Designing a minibinder against a Polyangium DUF7793 protein

The target was a DUF7793 domain-containing protein from Polyangium. Its binding site was a mostly helical surface, with a hydrophobic middle bordered by lysines and arginines.

Target sequence: MDSPQNPAHLDLTYEEDLLVVRLAGHYDLEVELCVQRARDAIEATYGYRLILLDARKIGTVTPEARKTMVTWSRGRKAPSAIAMFGANFSGMTLAKMVLSAVRVLSKRPMRFEFFETEAAARAWLGERREDLRKLVP

Starting minibinder, 67 residues: NEDEREDRLVKLILRYLKWLIDEFPDDIDKEEIYETFESAMKDMGVSPDQPPKLFRKLERYVEKRFN

Here is the predicted structure of the unmutated complex.
Amino acid sequence: MDSPQNPAHLDLTYEEDLLVVRLAGHYDLEVELCVQRARDAIEATYGYRLILLDARKIGTVTPEARKTMVTWSRGRKAPSAIAMFGANFSGMTLAKMVLSAVRVLSKRPMRFEFFETEAAARAWLGERREDLRKLVP
Amino acid sequence: NEDEREDRLVKLILRYLKWLIDEFPDDIDKEEIYETFESAMKDMGVSPDQPPKLFRKLERYVEKRFN
Repeated sequence: MDSPQNPAHLDLTYEEDLLVVRLAGHYDLEVELCVQRARDAIEATYGYRLILLDARKIGTVTPEARKTMVTWSRGRKAPSAIAMFGANFSGMTLAKMVLSAVRVLSKRPMRFEFFETEAAARAWLGERREDLRKLVP
Repeated sequence: NEDEREDRLVKLILRYLKWLIDEFPDDIDKEEIYETFESAMKDMGVSPDQPPKLFRKLERYVEKRFN
């Protein structure tokens, strides 16, 4: 029996300091816990989190995942920048609500922005990378 | 209709804030709730002239939950 590395609908890759998360289907607790481990890893290495979210095929974000994300974020010290692209109206609305709460409750520098394309998201993250590197001791 | 769309968005924000208050009752103060409301309104592009009724609905709920 194969041990799954990630849920079948989650693709996590690293491009140096950039965590790339490609989502297909529901963002449930299992997905959130996997993404948390990845966020912990880049934070431990770089002292900041730079994240690209591919939300073209995202489904519902479950209540448990939302709660866990907020709880995790309150305990973090590192600054972050998150770019999401490709979400439809419903997905973008939910993500904005969740990320707004995370931003307020984290009490650390956090920027997030929404884009139609991956290229626009990546360009924005490139600019934010320089901002984040200035905040790391 | 843009006014009706904004009204629906504000109601969704209020529903989400109630969820947040209920899930984190010991960890969230009034200031954080109002900051989250304003942040979400801005992020969704909702007019800064949002209907006073809905903001007062938030205020009443917050005062009831936090004395």

At the start, the binder's first two helices and their connecting loop lay across target M97, V98, A101 and L105, reaching target R66, K67 and R74 on one side and K96 and R103 on the other. All structures and binding effects described here were computed, and only experiments could confirm them. Each mutant was made from, and compared with, the best design so far, called the template. Replacements always refer to binder residues.

1. R5V+W19F changed two positions in helix 1, where R5 had grazed target F89 and W19 had rested against target R66 and K67. The mutant underperformed in silico, and no reliable binding pose emerged. The smaller ring may have covered those long side chains less well, although R5V could also have been responsible.

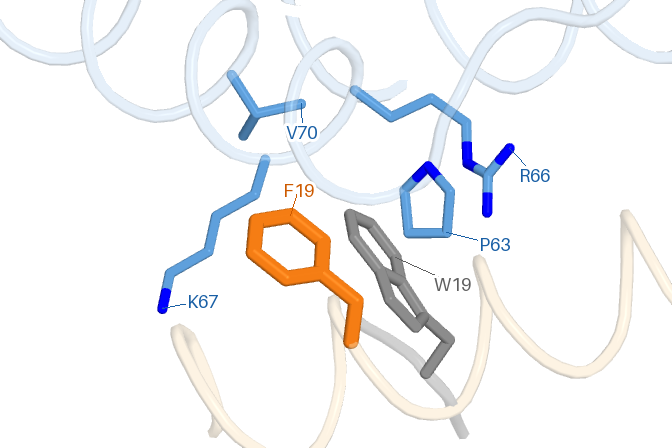
W19F beside target P63, R66, K67 and V70, with the old side chain in gray, the new one in orange and target residues in blue. Here and below, any dashes link polar atoms that lie close in one sampled model; the text goes by what most predictions agree on, which may be fewer bonds.

2. L20P replaced a helix 1 leucine that touched target L105. The result was a predicted loss, with the binder's placement left uncertain. Proline lacks a backbone amide hydrogen, so it probably disturbed the helix as well as removing a hydrophobic contact.

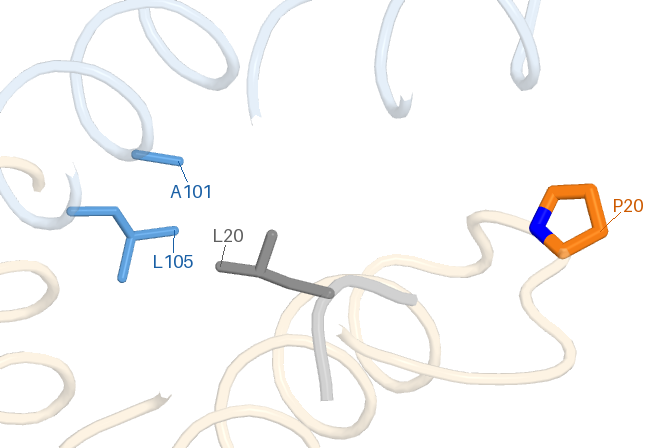
L20P, overlaid on the template's pose, near target A101 and L105.

3. D27Y+S39G altered loop residue D27, which shared a backbone hydrogen bond with target R74, and S39 in helix 2, which hydrogen-bonded to target R103. The pair was expected to reduce affinity. No dependable complex was obtained, but losing a negative charge near arginine and loosening a helix with glycine were both plausible costs.

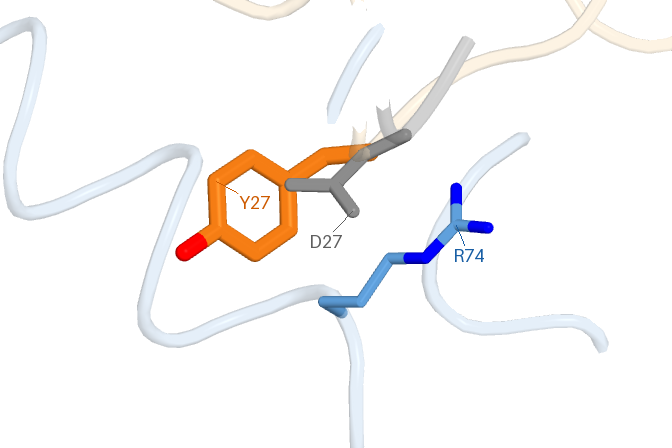
D27Y beside target R74.

4. In W19F+T36S, the original tryptophan had lain against target R66 and K67, and the helix 2 threonine against target A101. This mutant was inferior by the score and had no well-defined pose. Both replacements trimmed nonpolar surface. W19F had now appeared in two losses, though never alone, so its own effect remained unknown.

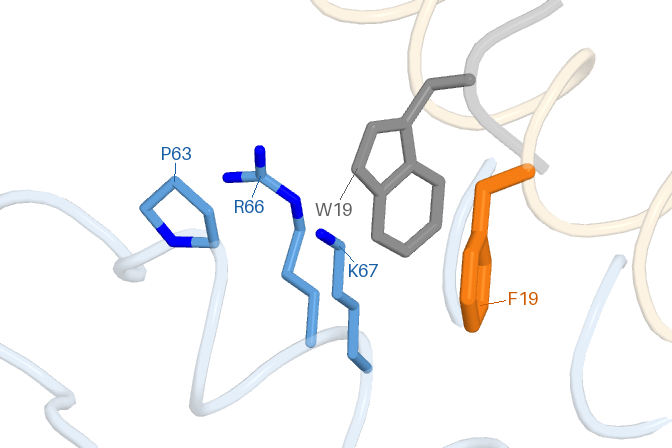
W19F beside target P63, R66 and K67.

5. L9A+S39K shortened a helix 1 leucine that brushed target F89 and T93, and replaced the serine bonded to target R103. It was predicted to destabilize the complex, and its contacts could not be assigned. Repulsion between the new lysine and target R103 was one likely contributor.

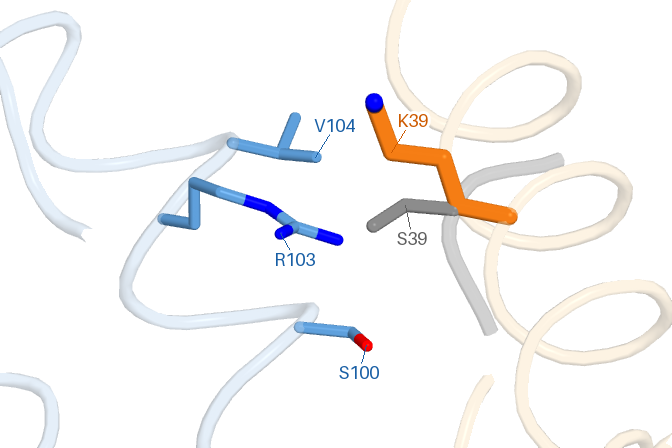
S39K near target S100, R103 and V104.

6. D27N+E35V+A40L+M44I spanned the loop and helix 2. D27 had bonded to target R74, E35 had touched target V104, A40 had just reached target S100, and M44 had nestled against target T93, K96 and M97. The combination underperformed in silico and gave no trustworthy pose. The lost charges may have mattered, as may two β-branched residues added to one helix.

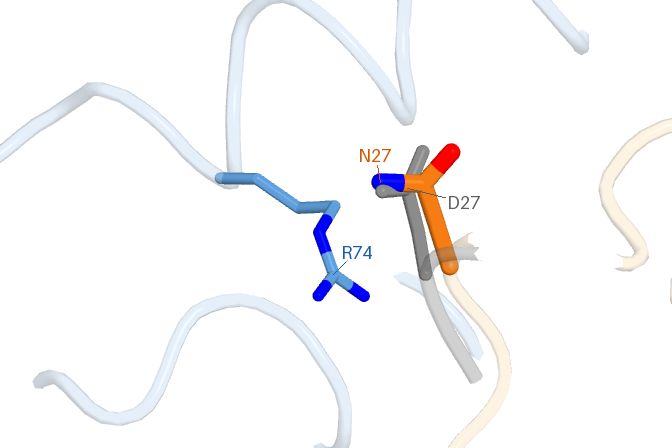
D27N, overlaid on the template's pose, beside target R74.

7. F24L removed an aromatic ring in the loop that had leaned on target K67 and V70. A predicted loss followed, so the starting design remained the template. The binding geometry was unresolved, but leucine may have been too small to fill the ring's space.

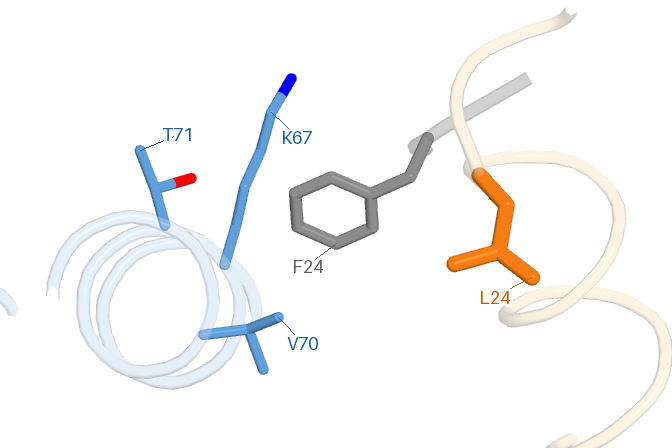
F24L, overlaid on the template's pose, near target K67, V70 and T71.

8. L20F+S39D+A40F+R60P involved all three helices. L20 had touched target L105, S39 had bonded to target R103, A40 had skimmed target S100, and R60 in helix 3 had made no consistent contact. The predicted gain was large, and this mutant became the template. In a shifted pose, F20 covered target M97, V98 and A101, and F40 lay against target K96 and M97. D39 formed a salt bridge with target R103, hydrogen-bonded to target S100 and touched target V104. Binder L12, Y16 and L17 gained contacts with target F89, T93 and M97, respectively, while binder W19, E23 and F24 let go of target K67. The rings probably filled out the hydrophobic middle while aspartate complemented its charged border, but no replacement could be credited individually.

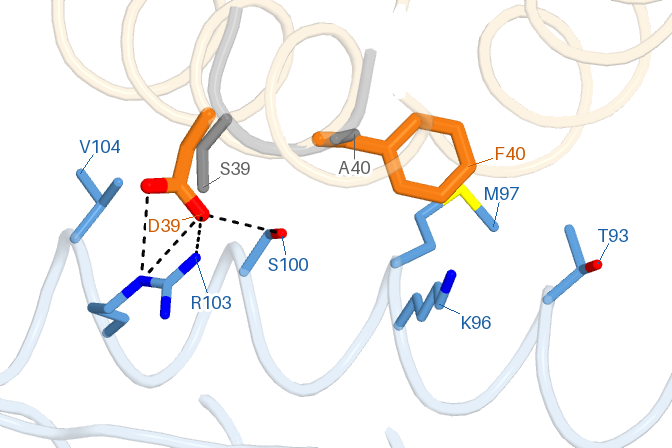
S39D and A40F among target T93, K96, M97, S100, R103 and V104.

9. D26Y+T36Q replaced a loop aspartate in marginal contact with target K67 and a threonine seated against target S100 and A101. The mutant was far inferior by the score and could not be placed reliably. Glutamine may have crowded a close-fitting spot, or the loop may have needed its aspartate.

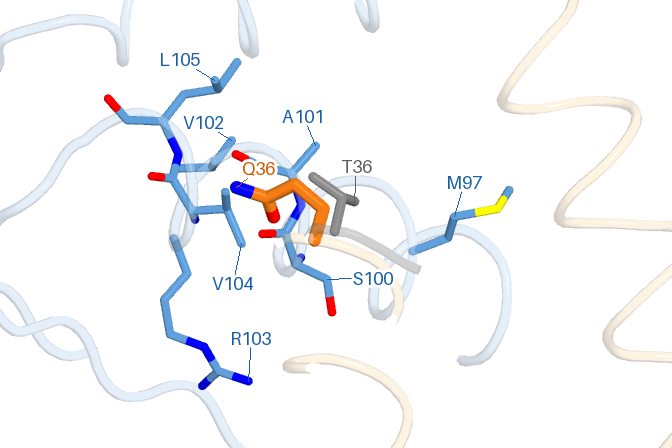
T36Q, overlaid on the template's pose, near target M97, S100, A101 and V104.

10. Y16H+E23D+D26E+T36S kept each residue's broad character. Y16 had contacted target T93, L94 and M97, E23 had formed a salt bridge with target R66, D26 had grazed target K67, and T36 had met target S100 and A101. The outcome was a large predicted loss. D23 kept the bridge, but H16 retained only target L94, S36 retained only target A101, and E26 had no lasting partner. Binder L17 also left target M97. Contacts gained by binder L12, F24 and F40 apparently failed to compensate, and the cause could not be narrowed to one replacement.

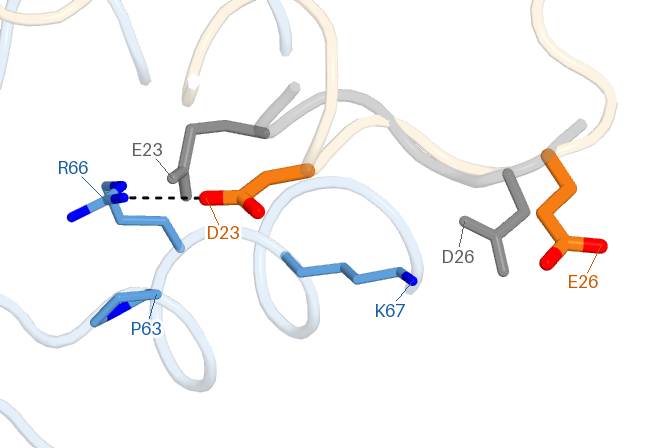
E23D and D26E near target P63, R66 and K67.

11. L9Q replaced a helix 1 leucine that had no persistent target contact in this template. It was expected to reduce affinity. Q9 made no steady contact either, but binder Y16 lost target L94, binder F37 reached target M97, and binder D43 switched its salt bridge from target K96 to R103. The effect seemed indirect, perhaps arising from the binder's internal packing.

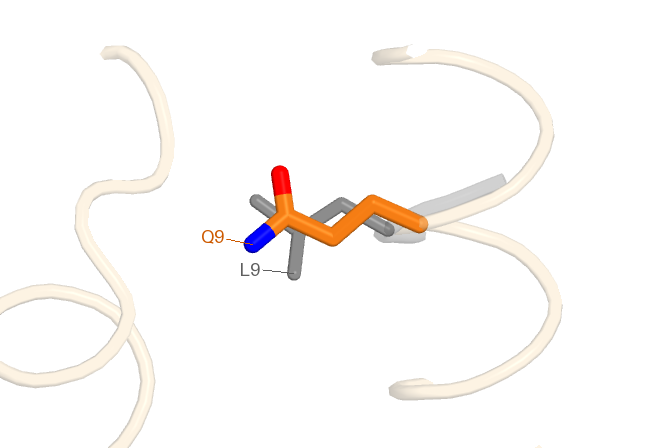
L9Q, with no target residue close enough to be drawn.

12. E23F+D26E changed the glutamate paired with target R66 and the aspartate lightly touching target K67. The mutant underperformed by a wide margin in silico. F23 spread over target P63, R66 and K67 without the salt bridge, and E26 found no regular partner. Binder W19 lost target L94, while binder L12 gained target T93. Either the missing charge pair or the altered loop could have explained the result.

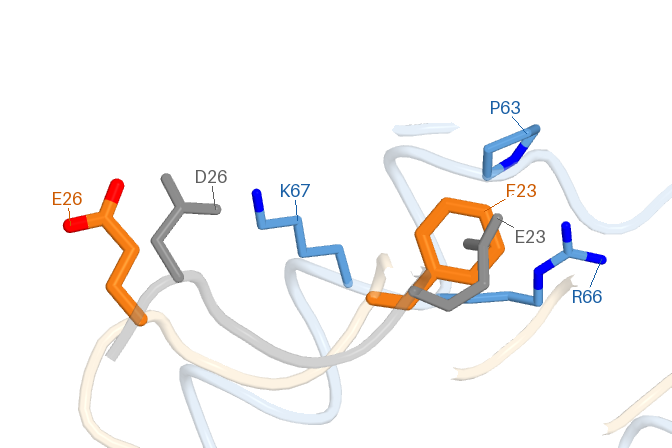
E23F and D26E near target P63, R66 and K67.

13. D26E alone added one methylene to the loop residue that brushed target K67. It was predicted to destabilize the complex greatly, and no convincing pose remained. So faint a contact did not explain the size of the loss; the shorter aspartate may have supported the loop's shape. This replacement might therefore have accounted for much of the loss in mutants 10 and 12.

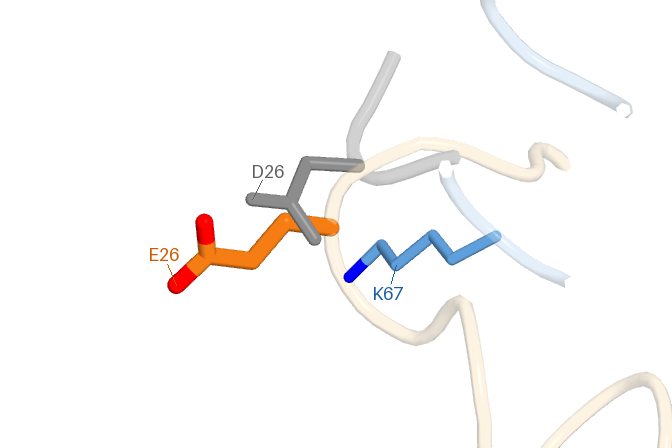
D26E, overlaid on the template's pose, beside target K67.

14. Y16H alone exchanged the helix 1 tyrosine lying against target T93, L94 and M97. It outperformed the template in silico and was carried forward. H16 kept target T93 and M97, and binder D43 gained a backbone hydrogen bond with target K96. The smaller ring may have let the helices settle better, although the contacts gave no clear reason. The loss in mutant 10 had evidently depended on its other replacements.

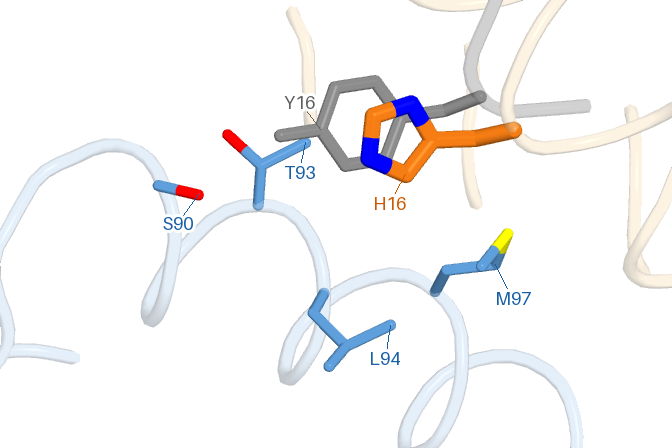
Y16H among target S90, T93, L94 and M97.

15. H16L+D22A+P25Y+E35K replaced the histidine on target T93 and M97, an aspartate grazing target K67, a loop proline tucked against target V70, R74 and L105, and a glutamate on target V104. A large predicted loss resulted. K35 still touched target V104, but L16 scarcely reached target T93, and neither A22 nor Y25 held a contact. Binder F24 moved onto target R66, K67 and V70, while binder F20, E23 and D27 lost packing against target V98, R66 and R74, respectively. Removing proline may have reorganized the loop, though the added net positive charge could also have hurt.

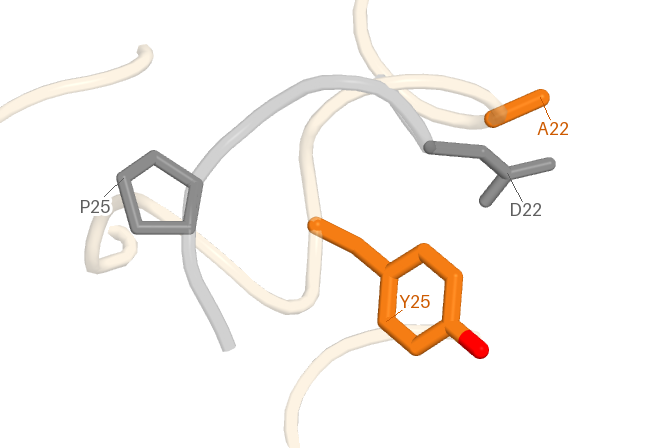
P25Y and D22A, with the old binder overlaid on the new pose and no target residue close enough to be drawn.

16. L12F+E35T changed a helix 1 leucine touching target F89 and the helix 2 glutamate touching target V104. This mutant was inferior by the score. Both contacts survived, and F12 also reached target T93, so the contacts did not explain the loss. Threonine's lack of charge or weaker helix preference may have contributed.

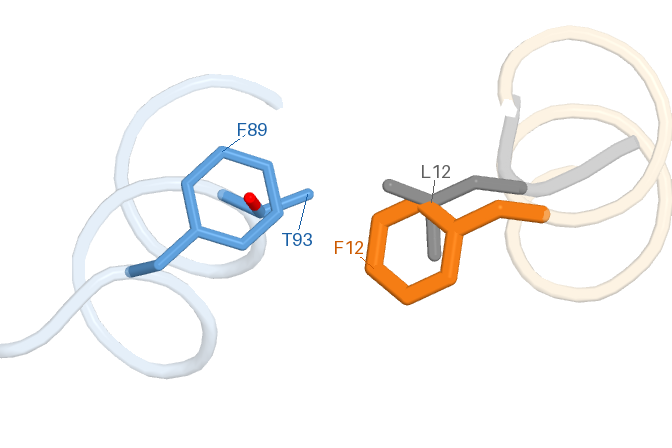
L12F beside target F89 and T93.

17. In D43V+L58I, the helix 2 aspartate had lain against target K96 and F112, with a backbone hydrogen bond to the former and a salt bridge to target R103. L58 in helix 3 had no sustained target contact. The pair was expected to enhance affinity and became the template. V43 kept the packing without either polar bond. Binder F37 gained target M97 as binder L17 lost it, and binder M44 gained target K96. Valine plausibly suited the target's aromatic ring and lysine hydrocarbon chain, but an indirect contribution from L58I could not be excluded.

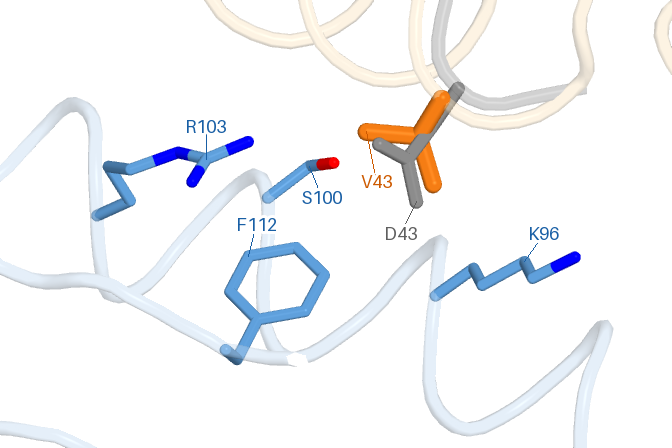
D43V near target K96, S100, R103 and F112.

The best design was mutant 17, which carried Y16H+L20F+S39D+A40F+D43V+L58I+R60P. It was far superior to the starting design by the score, and its interface was predicted with confidence.

Final sequence: NEDEREDRLVKLILRHLKWFIDEFPDDIDKEEIYETFEDFMKVMGVSPDQPPKLFRKIEPYVEKRFN

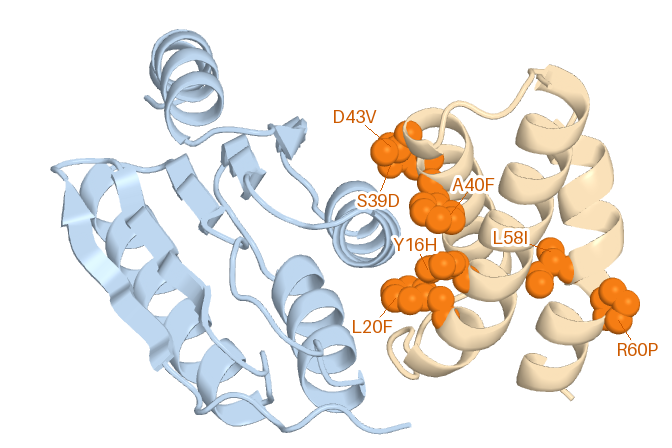
The final complex, with the target in pale blue, the binder in pale orange and side chains that differ from the start as orange spheres.

Overall, the predictions favored a binder that covered the target's hydrophobic middle, with phenylalanines at binder positions 20 and 40 around target M97 and a compact T36 against target S100 and A101. Binder L12, W19, F37, V43 and M44 extended this nonpolar surface, and histidine was preferred to tyrosine at position 16, beside target T93. Of the retained replacements, only Y16H had been tested alone.

At the basic border, the predictions favored acidic partners: binder E23 for target R66, binder D26 for target K67, binder D27 and E32 for target R74, and binder D39 for target R103. They also favored leaving the loop intact, with binder P25 against target V70, R74 and L105, and especially with aspartate at position 26, where even glutamate brought a large predicted loss. The other changes disfavored on their own were proline at binder position 20, glutamine at 9 and, in the starting pose, leucine at 24. Adding lysines along helix 2 also looked unfavorable, although that evidence came only from combined replacements.